Scientist: The target is a BON domain-containing protein from Enterobacteriaceae.

Target sequence: HADRHDSNEPVTDTWITTKVKADLLASSNVPGTEIKVETVNGVVSLSGTVASQAEKDKAVTTAKGIKGVTRVDAAALKVSAAAKR

Starting nanobody, numbered sequentially along the chain: QVQLQESGGGLVQAGGSLRLSCAASGNGIIILKMGWYRQAPGKERELVASITLTGITNYADSVKGRFTISRDNAKNTVYLQMNSLKPEDTAVYYCAAAGQRIDSSGRLVGPPSYYWGQGTQVTVSS

Predicted structure:
């Protein structure tokens, strides 16, 4: 888990997380694969599994578009063809 | 739990307008996305329009330019303004919401869940 006690702005980070989660749902009609989102001092970490590299790239772009995000770390977001189609 | 209360459906002549409303209520849940789906007899339920907490909208191609979705986040209420209605728009319209539980510290808990209204009939006569 991200170490929230290192954040200078924990309420702001929580709102960034919420907005990123909301916008990741914009192109989905059915919730299937959950992308976990955590934010510490404007750095958004994405983890979980998506069905394609295109979906991973869109998730990163979506997170980068949220006000207050300084960097997106998606190393733990894996692509698997068995994930939701 | 989230409860969705729809209003505004009815019978209208082709070329007319209707405004649908849907209010979401529930404790301990933040509503990340709201939208409208419709289902005509013999057809699958299809997305009409959706809007996220941050205002990102999506529309079915068949309603672009005629329907407008909007949202009042303070009231957790979504609206669908339907203009230039056609007989093809006749369907049961369902409000839907994607909600996620928040804990006492404000953190998102678990995965999002989808909630559905009971539907409201829209009938467009020629």
């Amino acid at each position: 888990h991200a170490d929230r006690h290192d954040s200078n702005e924990p309420v702001t980070d929580t709102w960034i997380t919420t907005k990123v989660k909301a916008d990741l749902l914009a192109s989905s009609n059915v919730p299937g694969t959950e992308i976990k989102v955590e934010t510490v001092n404007g750095v958004v970490s994405l983890s979980g599994t998506v069905a394609s590299q295109a979906e991973k790239d869109k998730a990163v772009t979506t997170a980068k578009g949220i006000k207050g995000v300084t960097r997106v770390d998606a190393a733990a977001l894996k692509v698997s063809a068995a994930a939701k189609r | 739990q989230v409860q969705l209360q729809e209003s505004g459906g009815g019978l209208v002549q082709a070329g007319g307008s209707l405004r649908l409303s849907c209010a979401a209520s529930g404790n301990g849940i933040i509503i990340l996305k709201m939208g409208w789906y419709r289902q005509a007899p013999g057809k699958e339920r299809e997305l009409v329009a959706s809007i996220t907490l941050t205002g990102i909208t999506n529309y079915a191609d068949s309603v672009k330019g005629r329907f407008t979705i909007s949202r009042d986040n303070a009231k957790n209420t979504v609206y669908l303004q339907m203009n230039s209605l056609k007989p093809e728009d006749t369907a049961v319209y369902y409000c839907a919401a994607a909600g996620q539980r928040i804990d006492s510290s404000g953190r998102l808990v678990g995965p999002p869940s989808y909630y559905w209204g009971q539907g409201t009939q829209v009938t467009v006569s020629s």

Colleague: All structures and outcomes here are computed rather than measured, with binding changes reflecting how a structure prediction model rates each variant's interface.

Scientist: What happens in the first step, with threonine in place of Lys33 in the binder's CDR1?

Colleague: It is disfavored by the calculation, so the starting design remains the reference, the design to beat. Lys33 lies against the target's Leu25 and hydrogen-bonds to its backbone. Threonine is probably too short to do the same, and the variant cannot be placed reliably.

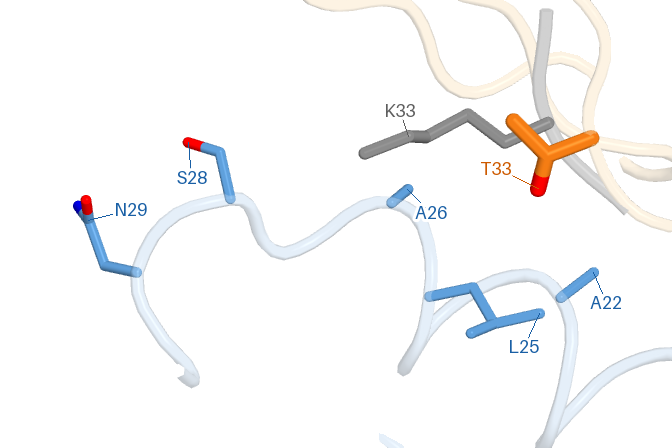
Threonine (orange) in place of the binder's Lys33 (gray), with target residues including Leu25 and Ala26 in blue. The close-ups each come from a single predicted structure, whose polar contacts are dashed; a bond that most other predictions lack is treated as absent in the text.

Scientist: And asparagine in place of Ile56, in CDR2?

Colleague: The calculation disfavors it. Ile56 rests against the target's Asp23, whereas asparagine leaves the binding arrangement uncertain. A smaller, polar side chain may cover that surface less well.

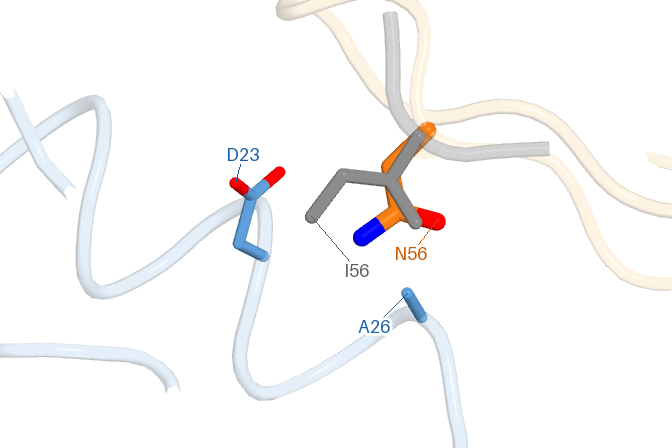
Asparagine in place of the binder's Ile56, with target Asp23 and Ala26.

Scientist: What about valine in place of Thr52, in the same loop?

Colleague: That mutation is strongly favored and gives us a new reference. Thr52 touches the target's Ala22 and Ala26 and hydrogen-bonds to its Asp23. Valine has nearly the same shape, with a methyl replacing the hydroxyl, so it gives up the bond but keeps the alanine contacts. This patch of helix seems to prefer a nonpolar partner. The binder's Gln100 and Leu108 also gain contact with target Lys21 and Thr18, respectively.

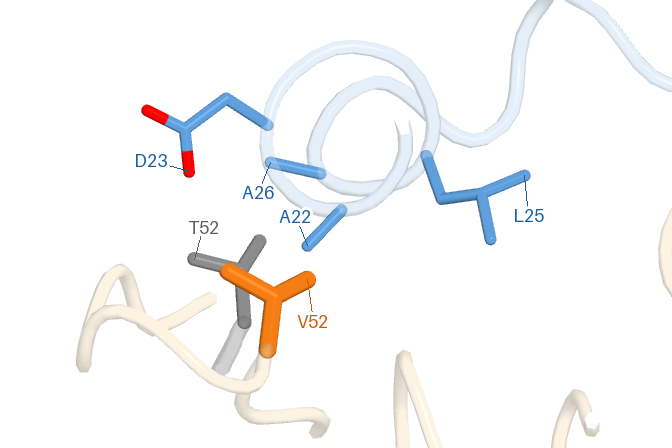
Valine in place of the binder's Thr52, with target Ala22, Asp23, Leu25 and Ala26.

Scientist: Keeping Val52, how does proline in place of Gly106 fare in CDR3?

Colleague: It is favored by the calculation and joins Val52 in the reference. Glycine only grazes the target's Arg4 and Thr14. With proline, the binder's backbone hydrogen-bonds to both, and the residue nestles against target Val11 and Thr14. Proline restricts the backbone, which may hold the loop in a suitable shape. Elsewhere, binder Ile30 gains contact with target Trp15, while binder Gln100 and Pro111 lose their packing against target Lys21 and Glu34, respectively.

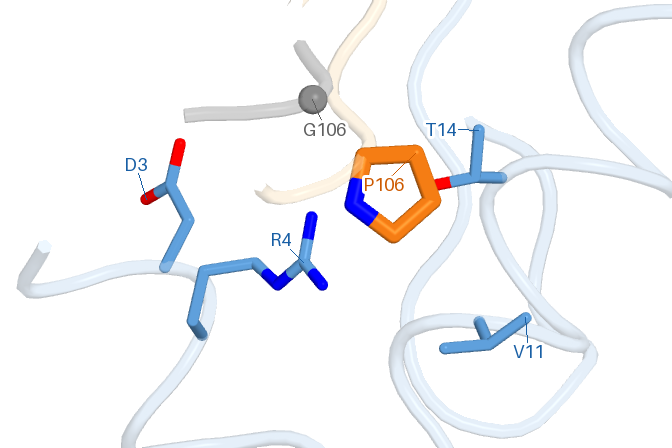
Proline in place of the binder's Gly106, with target Asp3, Arg4, Val11 and Thr14.

Scientist: Next door, what does glutamine in place of Ser105 do?

Colleague: The calculation has no real preference, so serine stays. Serine brushes the target's Arg4 and glutamine brushes its Val11, suggesting that neither contributes much.

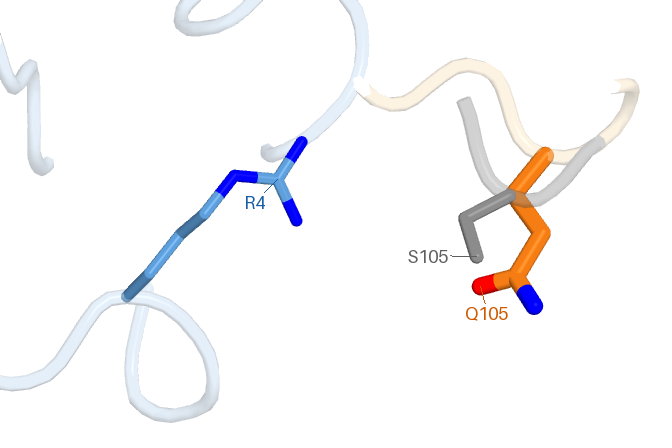
Glutamine in place of the binder's Ser105, with target Arg4.

Scientist: How about isoleucine in place of Leu108, also in CDR3?

Colleague: This step is disfavored. Leucine spans the target's Thr14, Thr17 and Lys21, along one face of a helix. Isoleucine keeps the threonines but misses Lys21, perhaps because it branches closer to the backbone. Binder Ile30 also loses target Trp15.

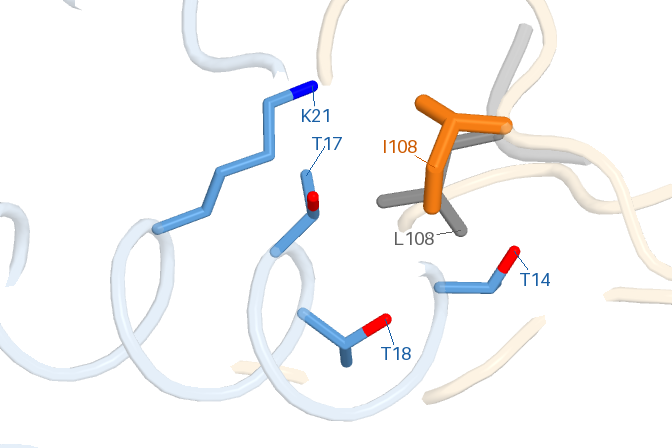
Isoleucine in place of the binder's Leu108, with target Thr14, Thr17, Thr18 and Lys21.

Scientist: Back in CDR2, what comes of tyrosine in place of Ile56?

Colleague: It comes out about level, and isoleucine is retained. In the reference, Ile56 meets the target's Asp23 and Ala26, while tyrosine meets only Ala26. Taken with the asparagine result, this suggests the position needs some hydrophobic bulk but accepts different shapes.

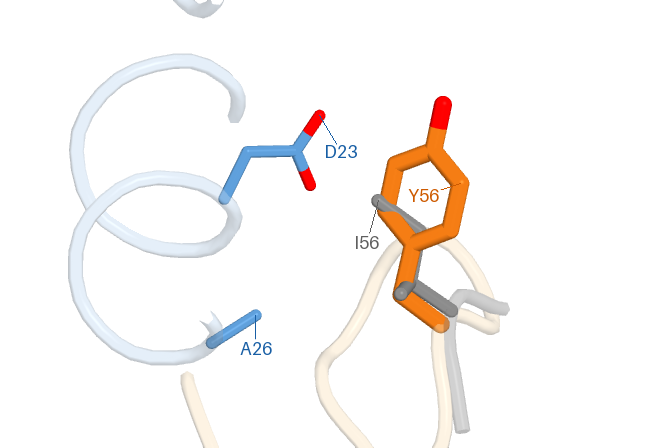
Tyrosine in place of the binder's Ile56, with target Asp23 and Ala26.

Scientist: And valine in place of Ile102, in CDR3?

Colleague: It is neither favored nor disfavored, so the reference stands. Ile102 only skims the target's Thr14, and the shorter valine makes no lasting contact. Binder Pro106 stops packing against that threonine too, at no evident cost.

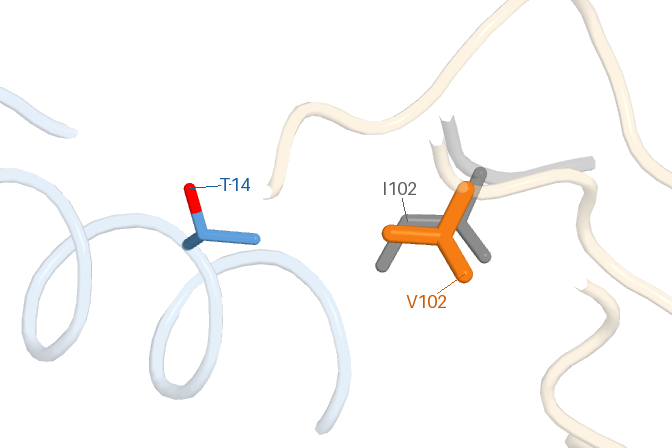
Valine in place of the binder's Ile102, with target Thr14.

Scientist: What does CDR1 make of leucine in place of Lys33?

Colleague: The calculation strongly disfavors it. No dependable binding arrangement emerges. Leucine offers hydrocarbon but cannot reproduce lysine's hydrogen bond to the backbone of target Leu25. Since threonine also falls short, the position probably needs length and a donor together.

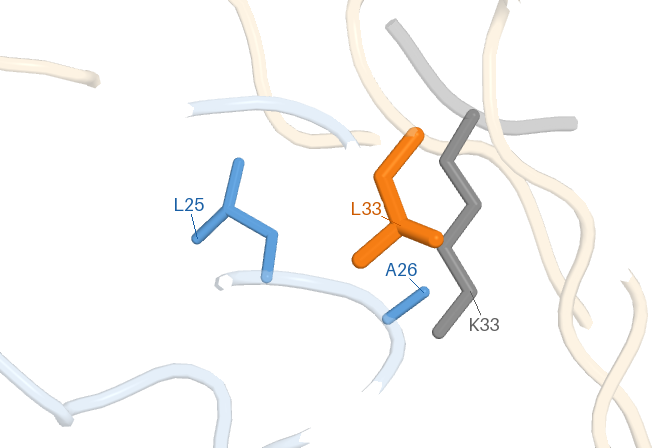
Leucine in place of the binder's Lys33, with target Leu25 and Ala26.

Scientist: And beside it, threonine in place of Leu32?

Colleague: That is heavily disfavored as well. Leu32 sits against the target's Ala22 and Leu25, and with threonine the model cannot settle on a placement. A small polar residue is likely a poor match for this nonpolar patch.

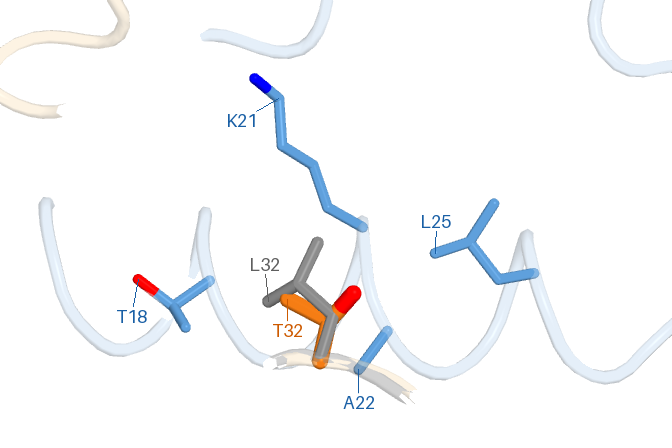
Threonine in place of the binder's Leu32, overlaid on the reference pose, with target Thr18, Lys21, Ala22 and Leu25.

Scientist: What about reversing a charge in CDR3, with aspartate in place of Arg107?

Colleague: The mutation is strongly disfavored by the calculation. Arg107 hydrogen-bonds to the target's His1 and lies against both His1 and Arg4, despite the nearby like charge. Aspartate forms a salt bridge with that Arg4, and binder Pro112 gains contact with target Leu25, but the His1 contacts vanish. Binder Pro106 also loses its bond to target Arg4 and its contact with Val11, and binder Leu108 loses target Thr14. The salt bridge apparently cannot repay those losses.

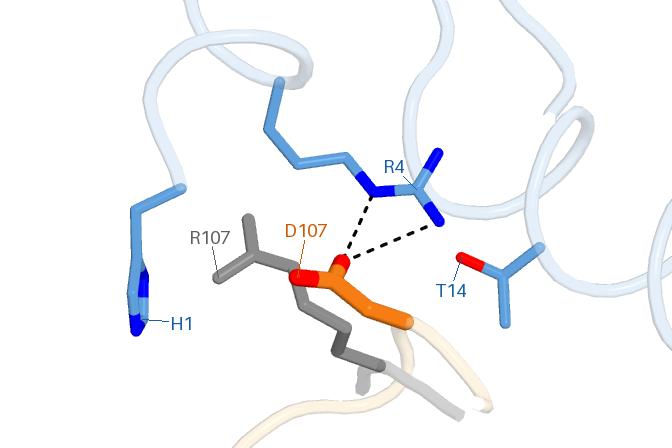
Aspartate in place of the binder's Arg107, with target His1, Arg4 and Thr14.

Scientist: How does asparagine in place of Ile30 do, in CDR1?

Colleague: It is disfavored relative to the reference. Isoleucine touches the target's Trp15 and Thr18, but asparagine keeps only Trp15, suggesting that a nonpolar side chain bridges them better. Binder Leu53 picks up target Ala22, while target Arg4 loses its bond to binder Pro106 and its packing with binder Arg107.

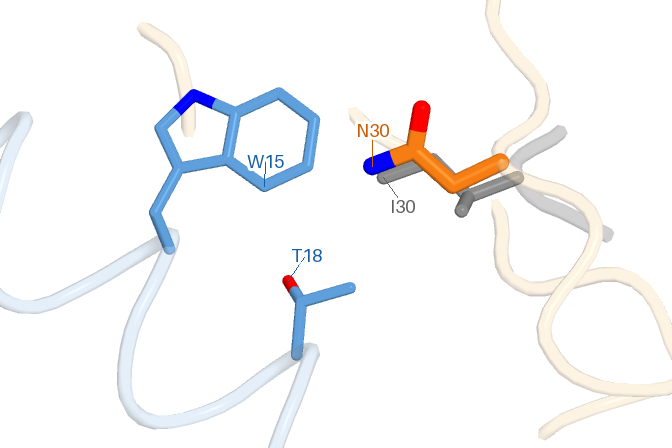
Asparagine in place of the binder's Ile30, with target Trp15 and Thr18.

Scientist: And valine in place of Leu32?

Colleague: The calculation disfavors this step. Valine keeps leucine's contact with target Ala22 but not with Leu25, so being nonpolar does not appear to be enough.

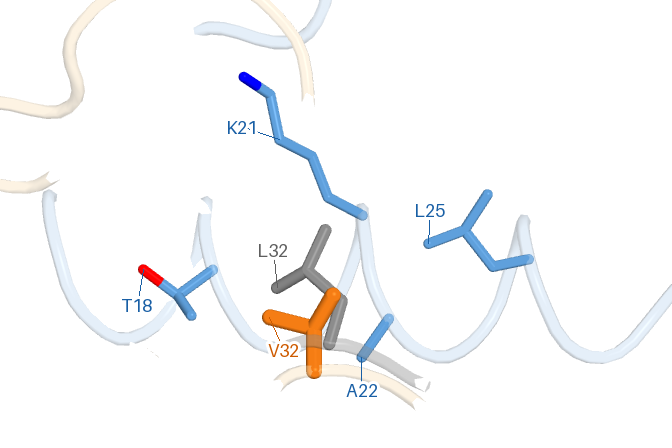
Valine in place of the binder's Leu32, with target Thr18, Lys21, Ala22 and Leu25.

Scientist: What follows from leucine in place of Gly110, in CDR3?

Colleague: It is disfavored by a wide margin. Glycine makes only glancing contact with target Lys21. Leucine reaches target Leu25, but the binder shifts, and its Pro106 loses the backbone bonds to target Arg4 and Thr14, along with the Val11 contact. The original arrangement may have no room for a bulky side chain here.

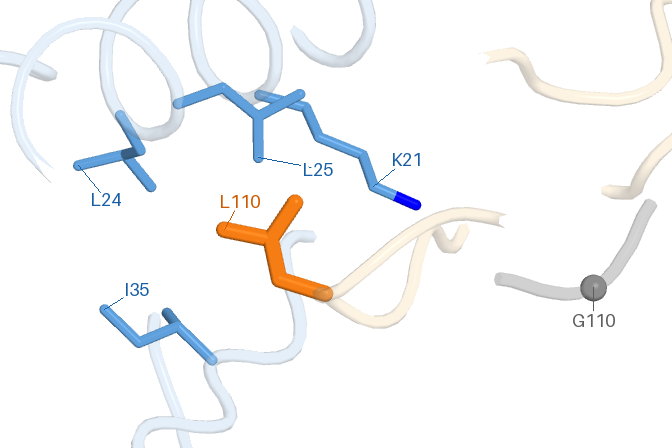
Leucine in place of the binder's Gly110, with the reference binder overlaid on the variant's pose, and target Lys21, Leu24, Leu25 and Ile35.

Scientist: And tryptophan in place of Thr54, in CDR2?

Colleague: The calculation sharply disfavors it. Thr54 fits against the target's Lys19 and Asp23 and hydrogen-bonds to the aspartate. Tryptophan keeps Lys19 and reaches target Trp15, but leaves Asp23, and binder Asn58 loses its bond to the backbone of target Ala26. A small hydroxyl-bearing residue seems better suited to this charged spot.

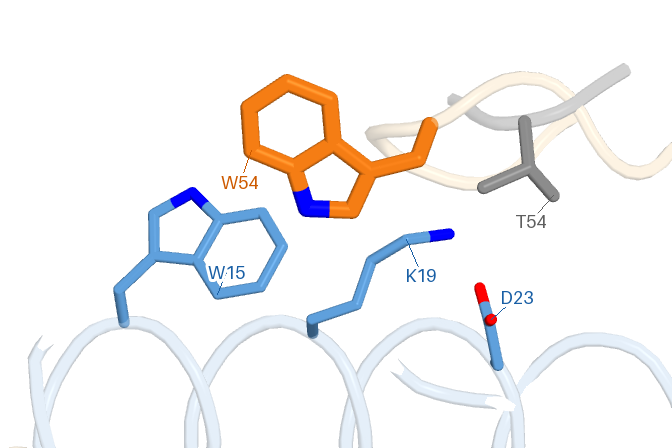
Tryptophan in place of the binder's Thr54, with target Trp15, Lys19 and Asp23.

Scientist: What about isoleucine in place of Leu32?

Colleague: This mutation is disfavored. Isoleucine holds target Leu25 but loses Ala22, the reverse of valine. Binder Leu53 takes up that alanine, while target Arg4 loses its bond to binder Pro106 and its contact with binder Arg107. Threonine, valine and isoleucine all branch next to the backbone, so leucine's shape may be what lets it span the patch.

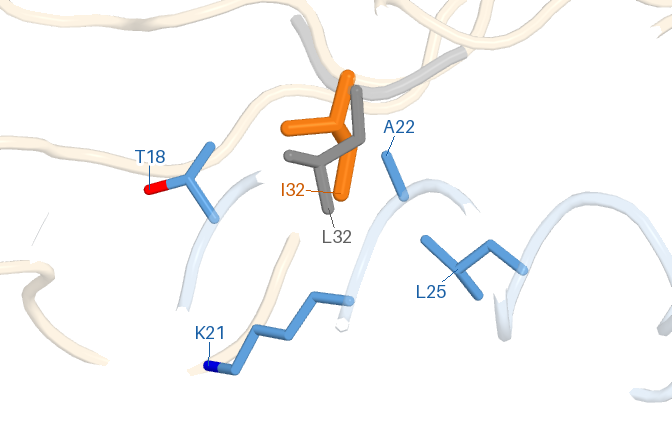
Isoleucine in place of the binder's Leu32, with target Thr18, Lys21, Ala22 and Leu25.

Scientist: And tyrosine in place of Leu53, in CDR2?

Colleague: The calculation rates it about the same, so leucine stays. Leu53 lightly brushes the target's Thr18 and Ala22, whereas tyrosine settles against its Thr18 and Lys19. The contacts do not explain why fuller packing brings no gain.

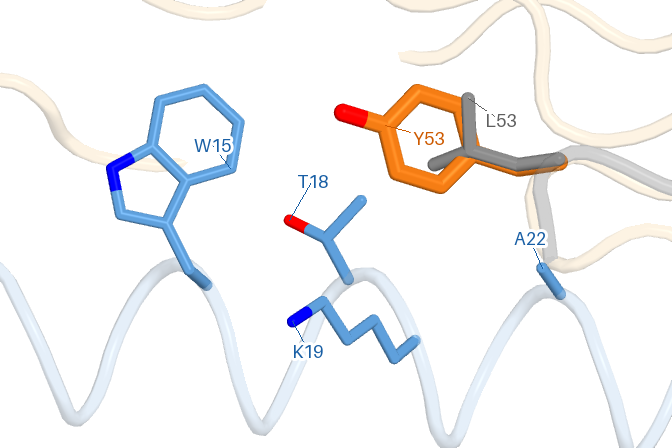
Tyrosine in place of the binder's Leu53, with target Trp15, Thr18, Lys19 and Ala22.

Scientist: Which design comes out best overall?

Colleague: The one with valine in place of Thr52 and proline in place of Gly106. It is strongly favored over the starting nanobody, and its interface is predicted with confidence.

Its sequence is: QVQLQESGGGLVQAGGSLRLSCAASGNGIIILKMGWYRQAPGKERELVASIVLTGITNYADSVKGRFTISRDNAKNTVYLQMNSLKPEDTAVYYCAAAGQRIDSSPRLVGPPSYYWGQGTQVTVSS

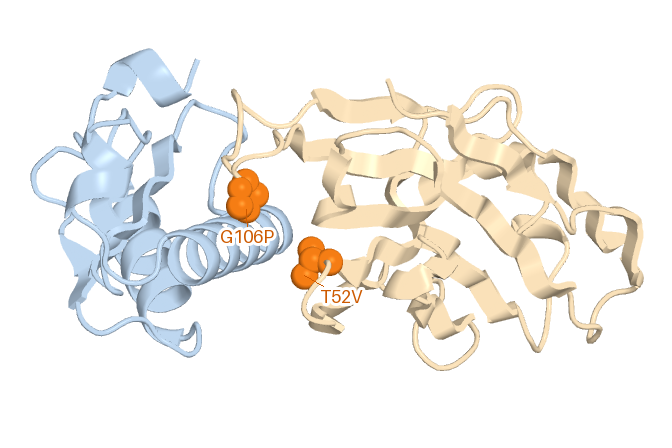
The final complex, with the target pale blue, the binder pale orange, and the binder's Val52 and Pro106 side chains as orange spheres.

Scientist: So what does this target want from a binder?

Colleague: The predictions favor well-fitted nonpolar side chains along its helical surface: binder Val52 against target Ala22 and Ala26, binder Leu32 across target Ala22 and Leu25, and binder Ile30 against target Trp15 and Thr18. Binder position 56 accepts isoleucine or tyrosine. Hydrogen bonds surround that core, from the binder's long Lys33 and its Asn58 to the target backbone, and from its small Thr54 to target Asp23.

In the binder's CDR3, they favor Pro106 with its backbone bonds, Arg107 against target His1 and Arg4, and Leu108 reaching from target Thr14 to Lys21. Binder Gln100 also hydrogen-bonds to that lysine, though no step tests it or Asn58. The mutations at binder positions 53, 102 and 105 make little difference.

The predictions argue against branching next to the backbone at binder positions 32 and 108, asparagine at 30 or 56, shorter residues at 33, and bulk at 54 or 110. They also disfavor aspartate at 107, where a new salt bridge comes with the loss of neighboring contacts.